Side-chain replacements at the interface between an antibody Fv and YurZ

The target is YurZ, a protein of the alkylhydroperoxidase/carboxymuconolactone decarboxylase family from Streptosporangiaceae, and the sequence used here may represent a single domain. Its site comprises several helical segments and a proline-containing loop that leads into one of them.

Target sequence: MSADDLREVLRFIAYDSGYPAALAALARLTDLEREHALPAPTGQGHEVNANGTGSPIPEPMRQAVAALDAPFGIYMDLQSRMRADMRLLSVRERTFITMTVDVLFQTLQESFRAHLMRALGAGATPEEARAVVRFSTQFGMTKAWRAMHVLDALLTELGTARG

Starting Fv sequence: VH: QVQLKESGPGLVAPSQSLSITCTVSGFSLTDHGINWVRQPPEKGLEWLGMISYDGITLYNSALKSRLSITKDNSKSQVFLKMNSLQTDDTARYYCAMGGFYLPIRYWGQGTLVTVSA VL: NIMMTQSPSSLAVSAGEKVTMSCKSSQSLFYEEEEINRLAWYQQKPGQSPKLLIYWASMRFSGVPDRFTGSGSGTDFTLTINSVQTEDLAVYYCHQSYGEPTFGGGTKLEIK

Computed backbone of the complex, before any changes:
């Protein structure tokens, strides 16, 4: 994983983890790279895609959020479009990262469903999704076991059996 | 086991309000959203609206001014209110599990509401 | 609103025959980032509530027999029943969740 890939991970997860956490991680990554004389990022090819044609957020959800506060809806949609076009990581990789963030923050309702749905749509298997949650145990066993319960219920309900 | 059951008034006079309660079991309303769908006799299905797990509502744009969906998570109940009823509001009213990302999937049996003088 | 047009409005076939029915939307139901079509198929047997058969255009819901298959993408979708059984007598509805949810008008399947 290159220095550019690591920065894309941090840019990608800021939507879910919050900007302060992502910035703190970036600062620490920069320090470690200097301390160990690791390769620097090139910065190449990262454009903000404010003009993306497809929103990853369903129109009904966009409508519902806009009804609460129209400017918030525009901002959420803009950030979602920008994030959707971060292509250094595959769709599968991006969804596994965001599922991990969901475990850490216990956002196991619509956010986890959206990310699982995108992972399955991109060709991830139920066993790969379970593996992501198993890897999340190193960040908190209790959080991971709650996430495994949610994941198992979703996979069973949707007709995807355990591998 | 996931179950949903609608309870409504049966007969309602024109210009009055409809209130239907959906009682759910086998899942938590803090985890799943609920949709309302109606079906006039011998006709197709019409989506009325939904309430998400966190309480966000969305309504059929043609009916929005007459609809209100609320819930009580602790009682496992979702409430549909519809104002200013007319005879063409006669239908079987269903509640069903579904949110923004997963499909509408588990349905109640529905309750028939007849709007008649 | 997204218009959903189903055809035919009704059909009758013998048990064991293959049945195909169409659903067309007035705009694409494909979310490019998700690579998923927001299209579902429902079965409603006489006197019963609708039951989910197919979600995301082609995925069978839990407990649905494998004779039911969904296909299509974008604006054109098909439900196929490979070997129709007598218990398949029902009205079949397509449903989109790309925009404000809407149902098609239904296809009534009769078994001779």
């Amino acid at each position: 994983m290159s220095a550019d890939d690591l920065r894309e991970v941090l840019r990608f997860i800021a939507y879910d983890s919050g900007y302060p956490a992502a910035l703190a991680a970036l600062a620490r990554l920069t320090d470690l790279e200097r301390e160990h004389a690791l390769p620097a990022p090139t910065g190449q090819g990262h454009e903000v895609n404010a003009n993306g044609t497809g929103s990853p957020i369903p129109e009904p959800m966009r409508q519902a959020v806009a009804a609460l506060d129209a400017p918030f809806g525009i901002y959420m949609d803009l950030q979602s479009r920008m994030r959707a076009d971060m292509r250094l990581l595959s769709v599968r990789e991006r969804t596994f990262i965001t599922m991990t963030v969901d475990v850490l923050f216990q956002t196991l309702q619509e956010s986890f469903r959206a990310h699982l749905m995108r992972a399955l749509g991109a060709g991830a298997t139920p066993e790969e999704a379970r593996a992501v949650v198993r890897f999340s145990t190193q960040f908190g066993m209790t959080k991971a076991w709650r996430a495994m319960h949610v994941l198992d219920a979703l996979l069973t309900e949707l007709g995807t059996a355990r591998g | 086991q996931v179950q949903l059951k609608e309870s409504g008034p049966g007969l309602v006079a024109p210009s009055q309000s409809l209130s239907i309660t959906c009682t759910v079991s086998g899942f938590s309303l803090t985890d799943h959203g609920i949709n309302w769908v109606r079906q006039p006799p011998e006709k197709g299905l019409e989506w009325l609206g939904m309430i998400s797990y966190d309480g966000i509502t969305l309504y059929n744009s043609a009916l929005k001014s007459r609809l209100s969906i609320t819930k009580d998570n602790s009682k496992s109940q979702v409430f549909l209110k519809m104002n200013s009823l007319q005879t063409d509001d006669t239908a079987r009213y269903y509640c069903a599990m579904g949110g923004f990302y997963l499909p509408i999937r588990y349905w109640g049996q529905g309750t028939l509401v007849t709007v008649s003088a | 609103n997204i218009m959903m047009t189903q055809s035919p409005s009704s059909l009758a076939v013998s048990a064991g025959e293959k049945v195909t029915m169409s659903c067309k939307s007035s705009q694409s139901l494909f979310y490019e980032e998700e690579e998923i079509n927001r299209l579902a198929w429902y079965q409603q047997k006489p006197g019963q509530s609708p039951k989910l058969l197919i979600y995301w255009a082609s995925m069978r819901f839990s407990g649905v027999p494998d004779r039911f298959t969904g296909s299509g993408s974008g604006t054109d979708f098909t439900l196929t029943i490979n070997s129709v059984q007598t218990e398949d007598l029902a009205v079949y509805y397509c449903h989109q969740s790309y925009g404000e949810p809407t149902f098609g008008g239904g296809t009534k399947l009769e078994i001779k």

All structures and effects on binding described here come from computational prediction, not laboratory measurement. Numbering is sequential along each chain. Antibody residues are labelled heavy or light, and unlabelled residues belong to the target. Each variant is compared with the parent, the best design up to that point, and its replacements are carried forward only if it improves on that parent.

The first variant is heavy Leu58→Ala + light Tyr31→Ile + light Glu33→Asn. Initially the leucine rests on Pro60, the tyrosine lies against Pro58 and hydrogen-bonds to the Glu59 backbone, and the glutamate touches Pro56. Once these replacements are introduced, the predicted interaction strengthens, and the variant becomes the parent. The pose shifts: the alanine retains Pro60, now also touched by heavy Trp47, the isoleucine meets Pro56, and the asparagine reaches Ala84 and forms a backbone hydrogen bond with Arg94. Smaller side chains may let the antibody settle differently, although no single replacement can be credited.

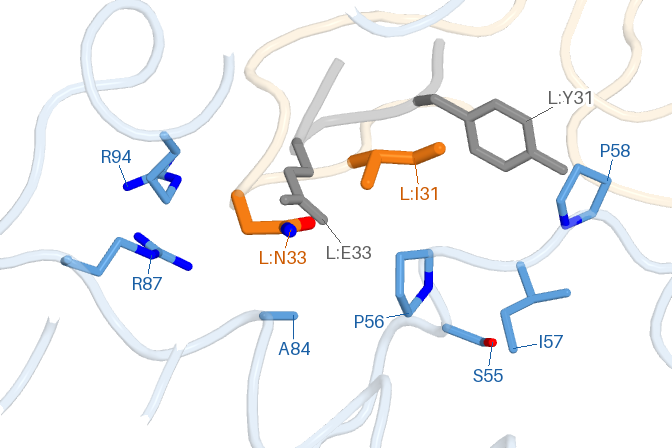
Light Glu33→Asn + light Tyr31→Ile near Pro56, Pro58, Ala84 and Arg94, with old side chains gray, new ones orange and target residues blue. Each close-up shows one of several predicted models, with close polar atoms joined by dashes; the description keeps to bonds found in a majority of the models.

Heavy Phe100→Leu replaces a CDR-H3 ring that covers Pro60 and Met61, at a position with a backbone hydrogen bond to Glu110. The computed outcome for engagement of the target is a loss. Leucine keeps Met61 and the hydrogen bond, but both it and heavy Trp47 lose Pro60. The broad phenyl ring probably fits this nonpolar patch better than a branched chain does.

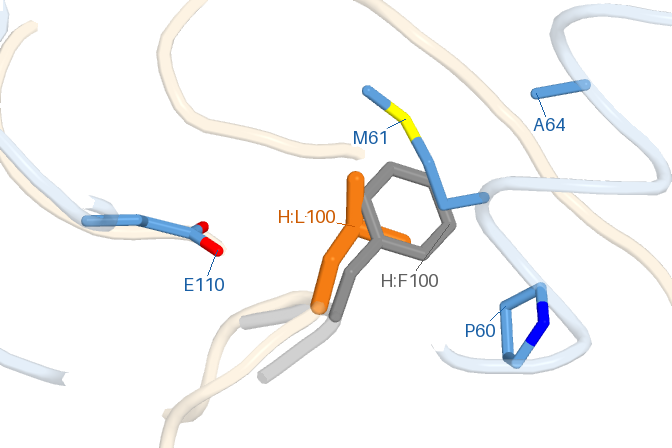
Heavy Phe100→Leu beside Pro60, Met61, Ala64 and Glu110.

In heavy Tyr101→Phe + light Pro101→Leu, the original tyrosine contacts Ile57, Pro58 and Glu110, and the CDR-L3 proline contacts Pro60. This variant is expected to leave the antibody about as able to bind. Phenylalanine lies against Ile57, Pro58 and Met61 and preserves a backbone hydrogen bond to Glu110, while leucine still meets Pro60. The tyrosine hydroxyl thus appears dispensable.

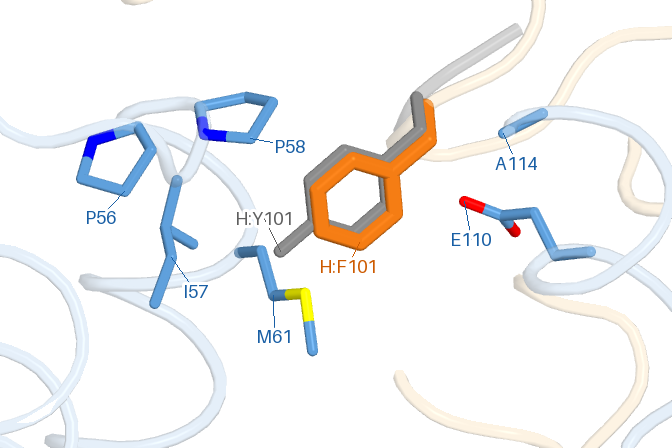
Heavy Tyr101→Phe among Ile57, Pro58, Met61 and Glu110.

Heavy Tyr101→Trp enlarges the same ring beside Ile57, Pro58 and Glu110. With it in place, the modelled interaction persists essentially unaltered. Tryptophan exchanges Ile57 for Met61 and keeps the backbone bond, suggesting that extra bulk is accommodated without benefit.

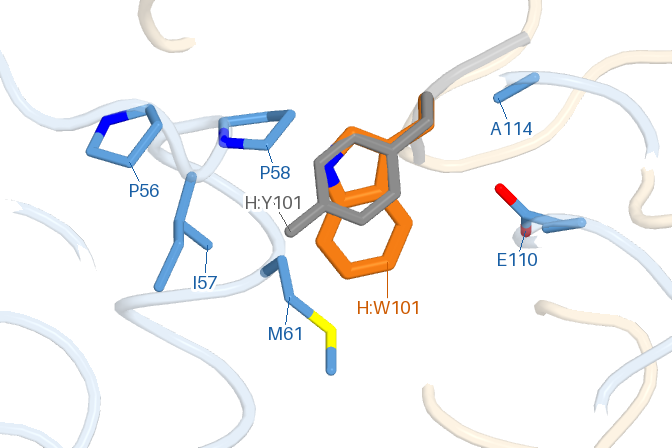
Heavy Tyr101→Trp among Ile57, Pro58, Met61 and Glu110.

Heavy Phe100→Leu + light Glu35→Tyr + light Arg38→Met alters the ring over Pro60 and Met61 and two CDR-L1 residues touching Val91 and Pro58, respectively. The predicted result is a loss of engagement. Leucine and tyrosine retain their predecessors' partners, but methionine only grazes Pro58, and heavy Tyr101 loses Glu110. Since the leucine is unfavorable alone, the contribution of the light-chain replacements is uncertain.

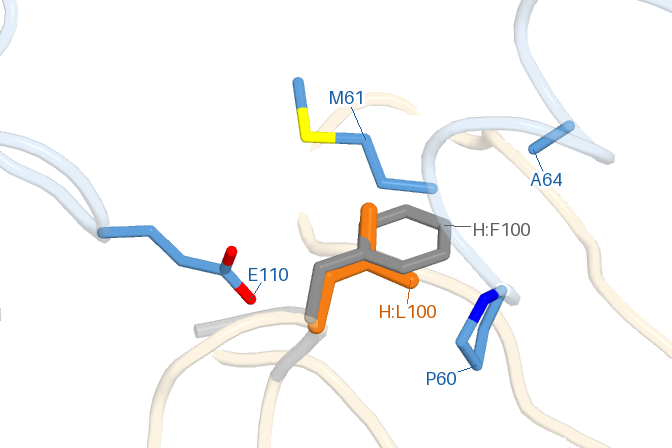
Heavy Phe100→Leu with Pro60, Met61, Ala64 and Glu110.

Heavy Tyr53→Ala + light Tyr55→Leu + light Gly99→Glu changes a CDR-H2 tyrosine on Gln109 and Glu110, a framework tyrosine on Met117, and a glycine at the edge of Glu59 and Pro60. The variant is predicted to be far less able to bind. Alanine and leucine scarcely reach the target, and the new glutamate sits against Glu59. Lost aromatic packing and the meeting of two acids are both plausible causes.

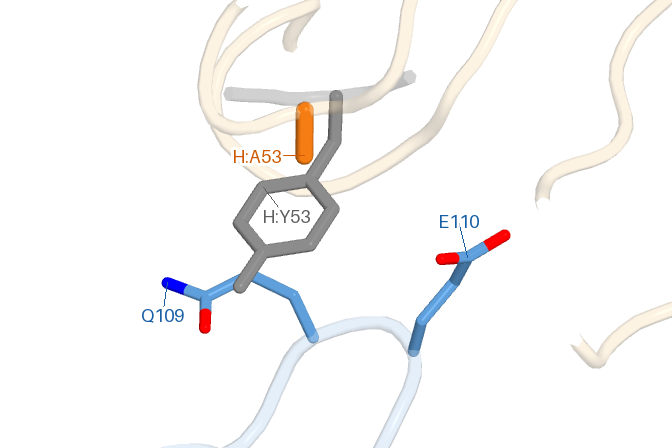
Heavy Tyr53→Ala opposite Gln109 and Glu110.

Heavy Phe100→Arg + heavy Arg105→Met + light Asn33→Leu involves the ring on Pro60 and Met61, a salt bridge to Glu157, and the asparagine at Ala84 and Arg94. Once all three are introduced, the computed interaction weakens greatly. The new arginine loses Pro60, and methinine gives up the salt bridge and rests on Arg113. The leucine adds contacts with Pro56, Arg83 and Arg118, but any benefit is probably outweighed by the missing ion pair and the charge placed at a nonpolar patch.

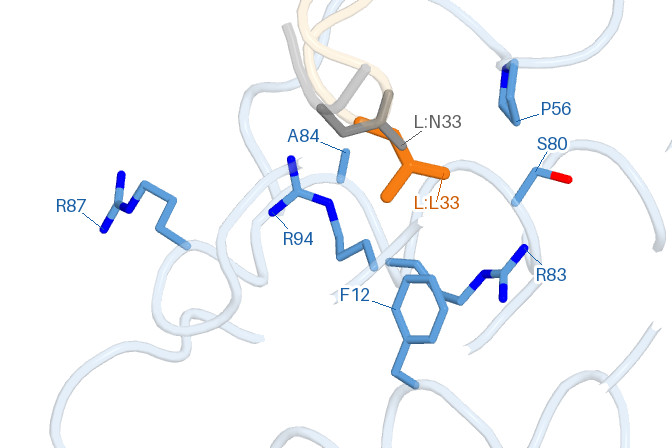
Light Asn33→Leu near Pro56, Arg83, Ala84 and Arg94.

In light Arg38→Lys + light Gly99→Ser, the parent's arginine lies on Pro58 and its glycine skirts Glu59 and Pro60. The modelled outcome is reduced engagement. Lysine finds no stable contact, serine meets Glu59, and light Tyr98 loses its backbone hydrogen bond with Glu59. Positive charge alone may not substitute for arginine's reach, or the added serine side chain may disturb CDR-L3.

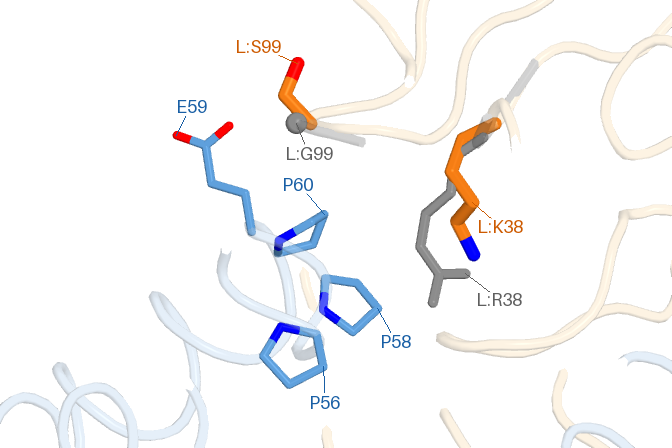
Light Arg38→Lys + light Gly99→Ser around Pro56, Pro58, Glu59 and Pro60.

Heavy Thr30→Gln + heavy Phe100→His + light Gly99→Asp replaces a threonine that brushes Gln109, the ring on Pro60 and Met61, and the glycine near Glu59. This variant is expected to leave the antibody less able to bind. Glutamine remains peripheral, histidine keeps the ring's contacts, and aspartate brings negative charge close to Glu59. Repulsion, the more polar ring, or both could be responsible.

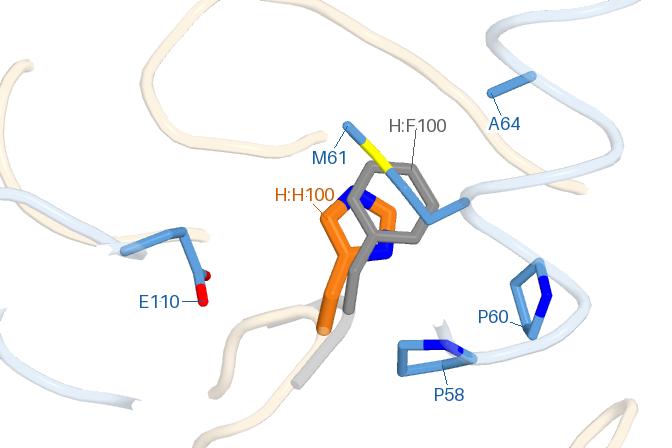
Heavy Phe100→His beside Pro60, Met61, Ala64 and Glu110.

Heavy Thr30→Ala shortens the CDR-H1 residue at the margin of Gln109. After this replacement, the predicted interaction is much the same. Alanine is equally marginal, so this side chain seems to contribute little.

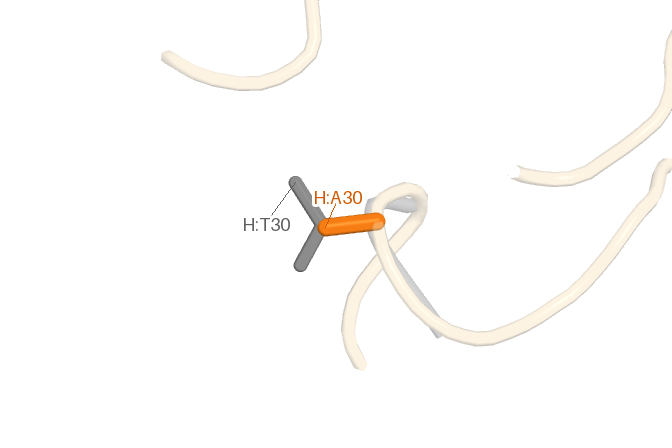
Heavy Thr30→Ala, with no target residue near enough to be drawn.

Light Glu100→Thr replaces a CDR-L3 acid in only glancing contact with Glu59, Pro60 and Gln63. The computed outcome for engagement is an improvement, and the variant becomes the parent. Threonine touches these residues just as lightly, so direct contacts do not explain the gain. Relief of longer-range repulsion from Glu59 is one possibility.

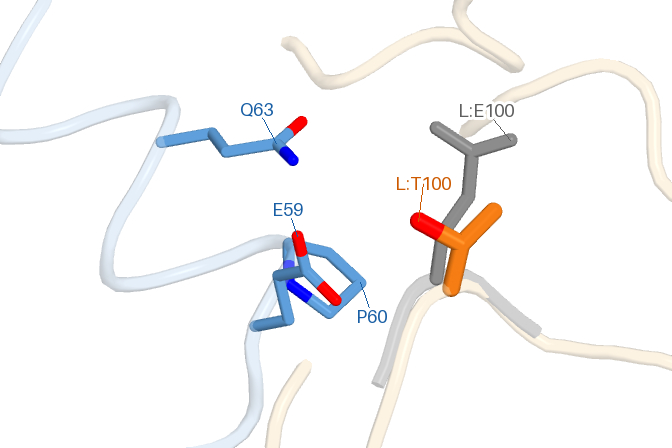
Light Glu100→Thr near Glu59, Pro60 and Gln63.

In light Glu32→Asp + light Ser62→Val, the original glutamate forms a salt bridge with Arg87, while the CDR-L2 serine hydrogen-bonds to the Glu157 backbone and touches Leu158. The variant is predicted to bind less well. Aspartate keeps the bridge, whereas valine loses the serine's bond and makes a backbone one with Leu158. Heavy Phe100 and heavy Tyr101 also lose their bonds to Glu110, so the cost may be both local and distant.

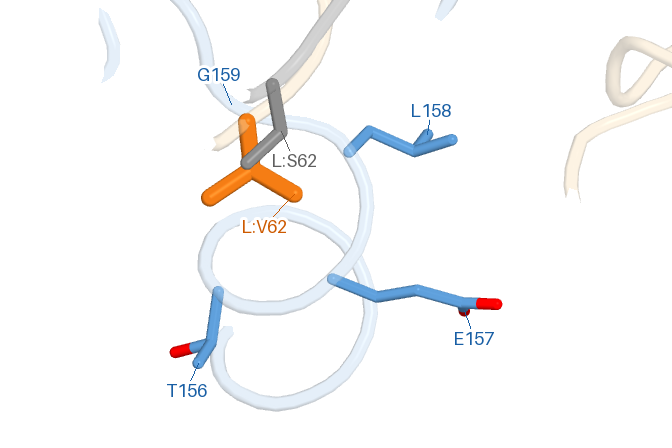
Light Ser62→Val alongside Thr156, Glu157, Leu158 and Gly159.

Heavy Tyr101→Leu removes a ring that, in this parent, contacts Ile57, Pro58, Met61 and Glu110. Once it is introduced, the modelled interaction holds roughly steady. Leucine meets Pro58, Met61 and Ala114 and retains the backbone bond to Glu110, implying that a nonaromatic hydrophobic residue suffices.

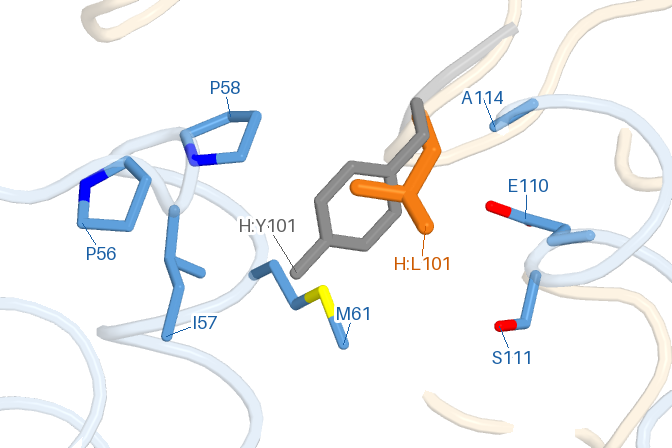
Heavy Tyr101→Leu among Pro58, Met61, Glu110 and Ala114.

Heavy Tyr101→Arg + light Glu34→Lys + light Met59→Val changes that same tyrosine, a glutamate salt-bridged to Arg118, and a methionine on Gly121. The predicted outcome is a large loss of engagement. The antibody cannot be placed reliably, so its new contacts are unknown. Chemically, a charge beside Pro58 and Met61 and a lysine facing Arg118 are both likely liabilities.

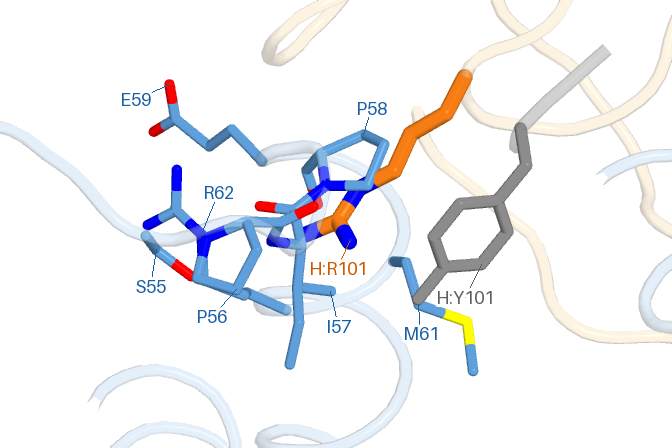
Heavy Tyr101→Arg superimposed on the parent's pose, near Ile57, Pro58 and Met61.

Heavy Asp31→His + light Ser62→Phe replaces an aspartate with a backbone hydrogen bond to Arg113 and the serine at Glu157 and Leu158. This variant is expected to leave the antibody much less able to bind. Histidine preserves the bond to Arg113, but phenylalanine moves to Gly159, and the hydrogen bonds to Glu157 from both the serine and heavy Tyr106 disappear. As with valine, the result suggests a preference for a small polar residue at light position 62, although neither variant isolates it.

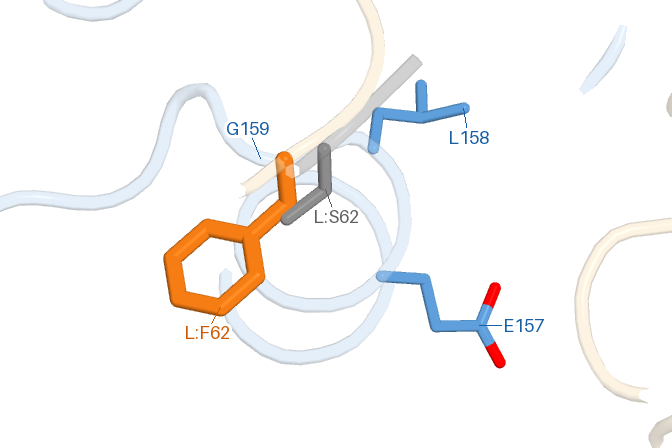
Light Ser62→Phe alongside Glu157, Leu158 and Gly159.

In heavy Ile56→Leu + light Tyr98→Phe, the parent's CDR-H2 isoleucine hardly reaches Ala64, and its CDR-L3 tyrosine hydrogen-bonds to the backbones of Ser55 and Glu59. Once the pair is introduced, the predicted interaction strengthens, and both replacements are kept. Leucine fits against Ala64 and Leu68, while phenylalanine lies on Ser55 and Pro56 and retains the backbone bond with Glu59. Better nonpolar packing at either site may outweigh the loss of the Ser55 bond and of the salt bridge from light Glu32 to Arg87.

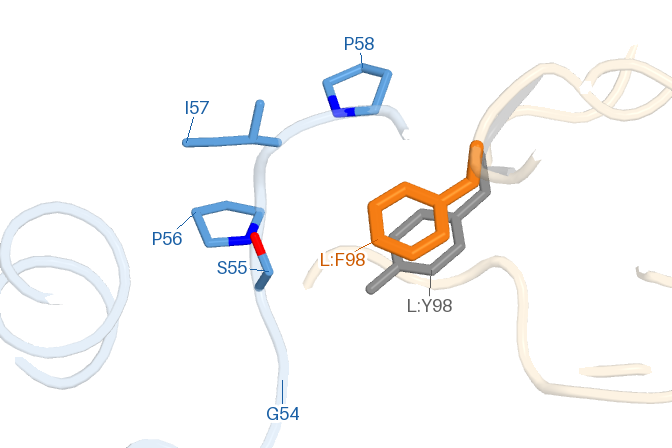
Light Tyr98→Phe beside Ser55, Pro56, Ile57 and Pro58.

The best design overall therefore carries heavy Ile56→Leu + heavy Leu58→Ala + light Tyr31→Ile + light Glu33→Asn + light Tyr98→Phe + light Glu100→Thr. It is predicted to bind far better than the starting Fv, and its interface is modelled with confidence.

Final Fv sequence: VH: QVQLKESGPGLVAPSQSLSITCTVSGFSLTDHGINWVRQPPEKGLEWLGMISYDGLTAYNSALKSRLSITKDNSKSQVFLKMNSLQTDDTARYYCAMGGFYLPIRYWGQGTLVTVSA VL: NIMMTQSPSSLAVSAGEKVTMSCKSSQSLFIENEEINRLAWYQQKPGQSPKLLIYWASMRFSGVPDRFTGSGSGTDFTLTINSVQTEDLAVYYCHQSFGTPTFGGGTKLEIK

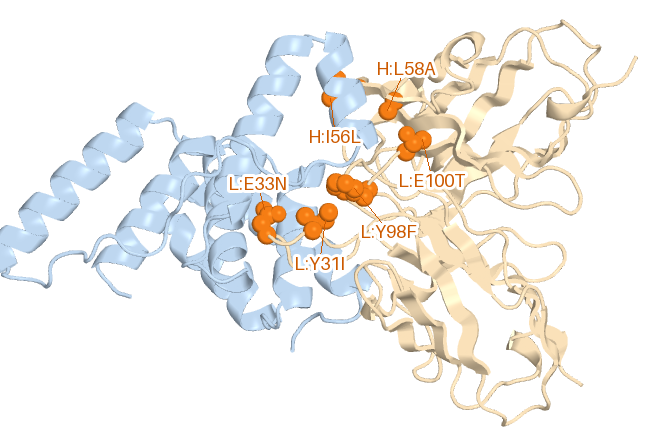
The final complex, with the target pale blue, the antibody pale orange and side chains that differ from the start as orange spheres.

Taken together, the predictions favor nonpolar coverage of the target from Pro56 to Leu68. Heavy position 100 does best with phenylalanine among the residues tried, whereas heavy position 101 accepts aromatic residues or leucine, and both make backbone hydrogen bonds to Glu110. Around them, the favored combinations place heavy Leu56 on Ala64 and Leu68, the small heavy Ala58 on Pro60, light Ile31 and light Phe98 on Pro56, and light Asn33 near Arg94. Near Glu59, neutral threonine is preferred to glutamate at light position 100.

With less certainty, because they were changed only in combination, the predictions also favor keeping the rings of heavy Tyr53 and light Tyr55, light Arg38 on Pro58, the small light Ser62 and light Gly99, and the salt bridges from heavy Arg105 to Glu157 and light Glu34 to Arg118. They argue against acids near Glu59, positive charges at heavy positions 100 and 101 or opposite Arg118, and hydrophobic bulk where light Ser62 meets the target's backbone.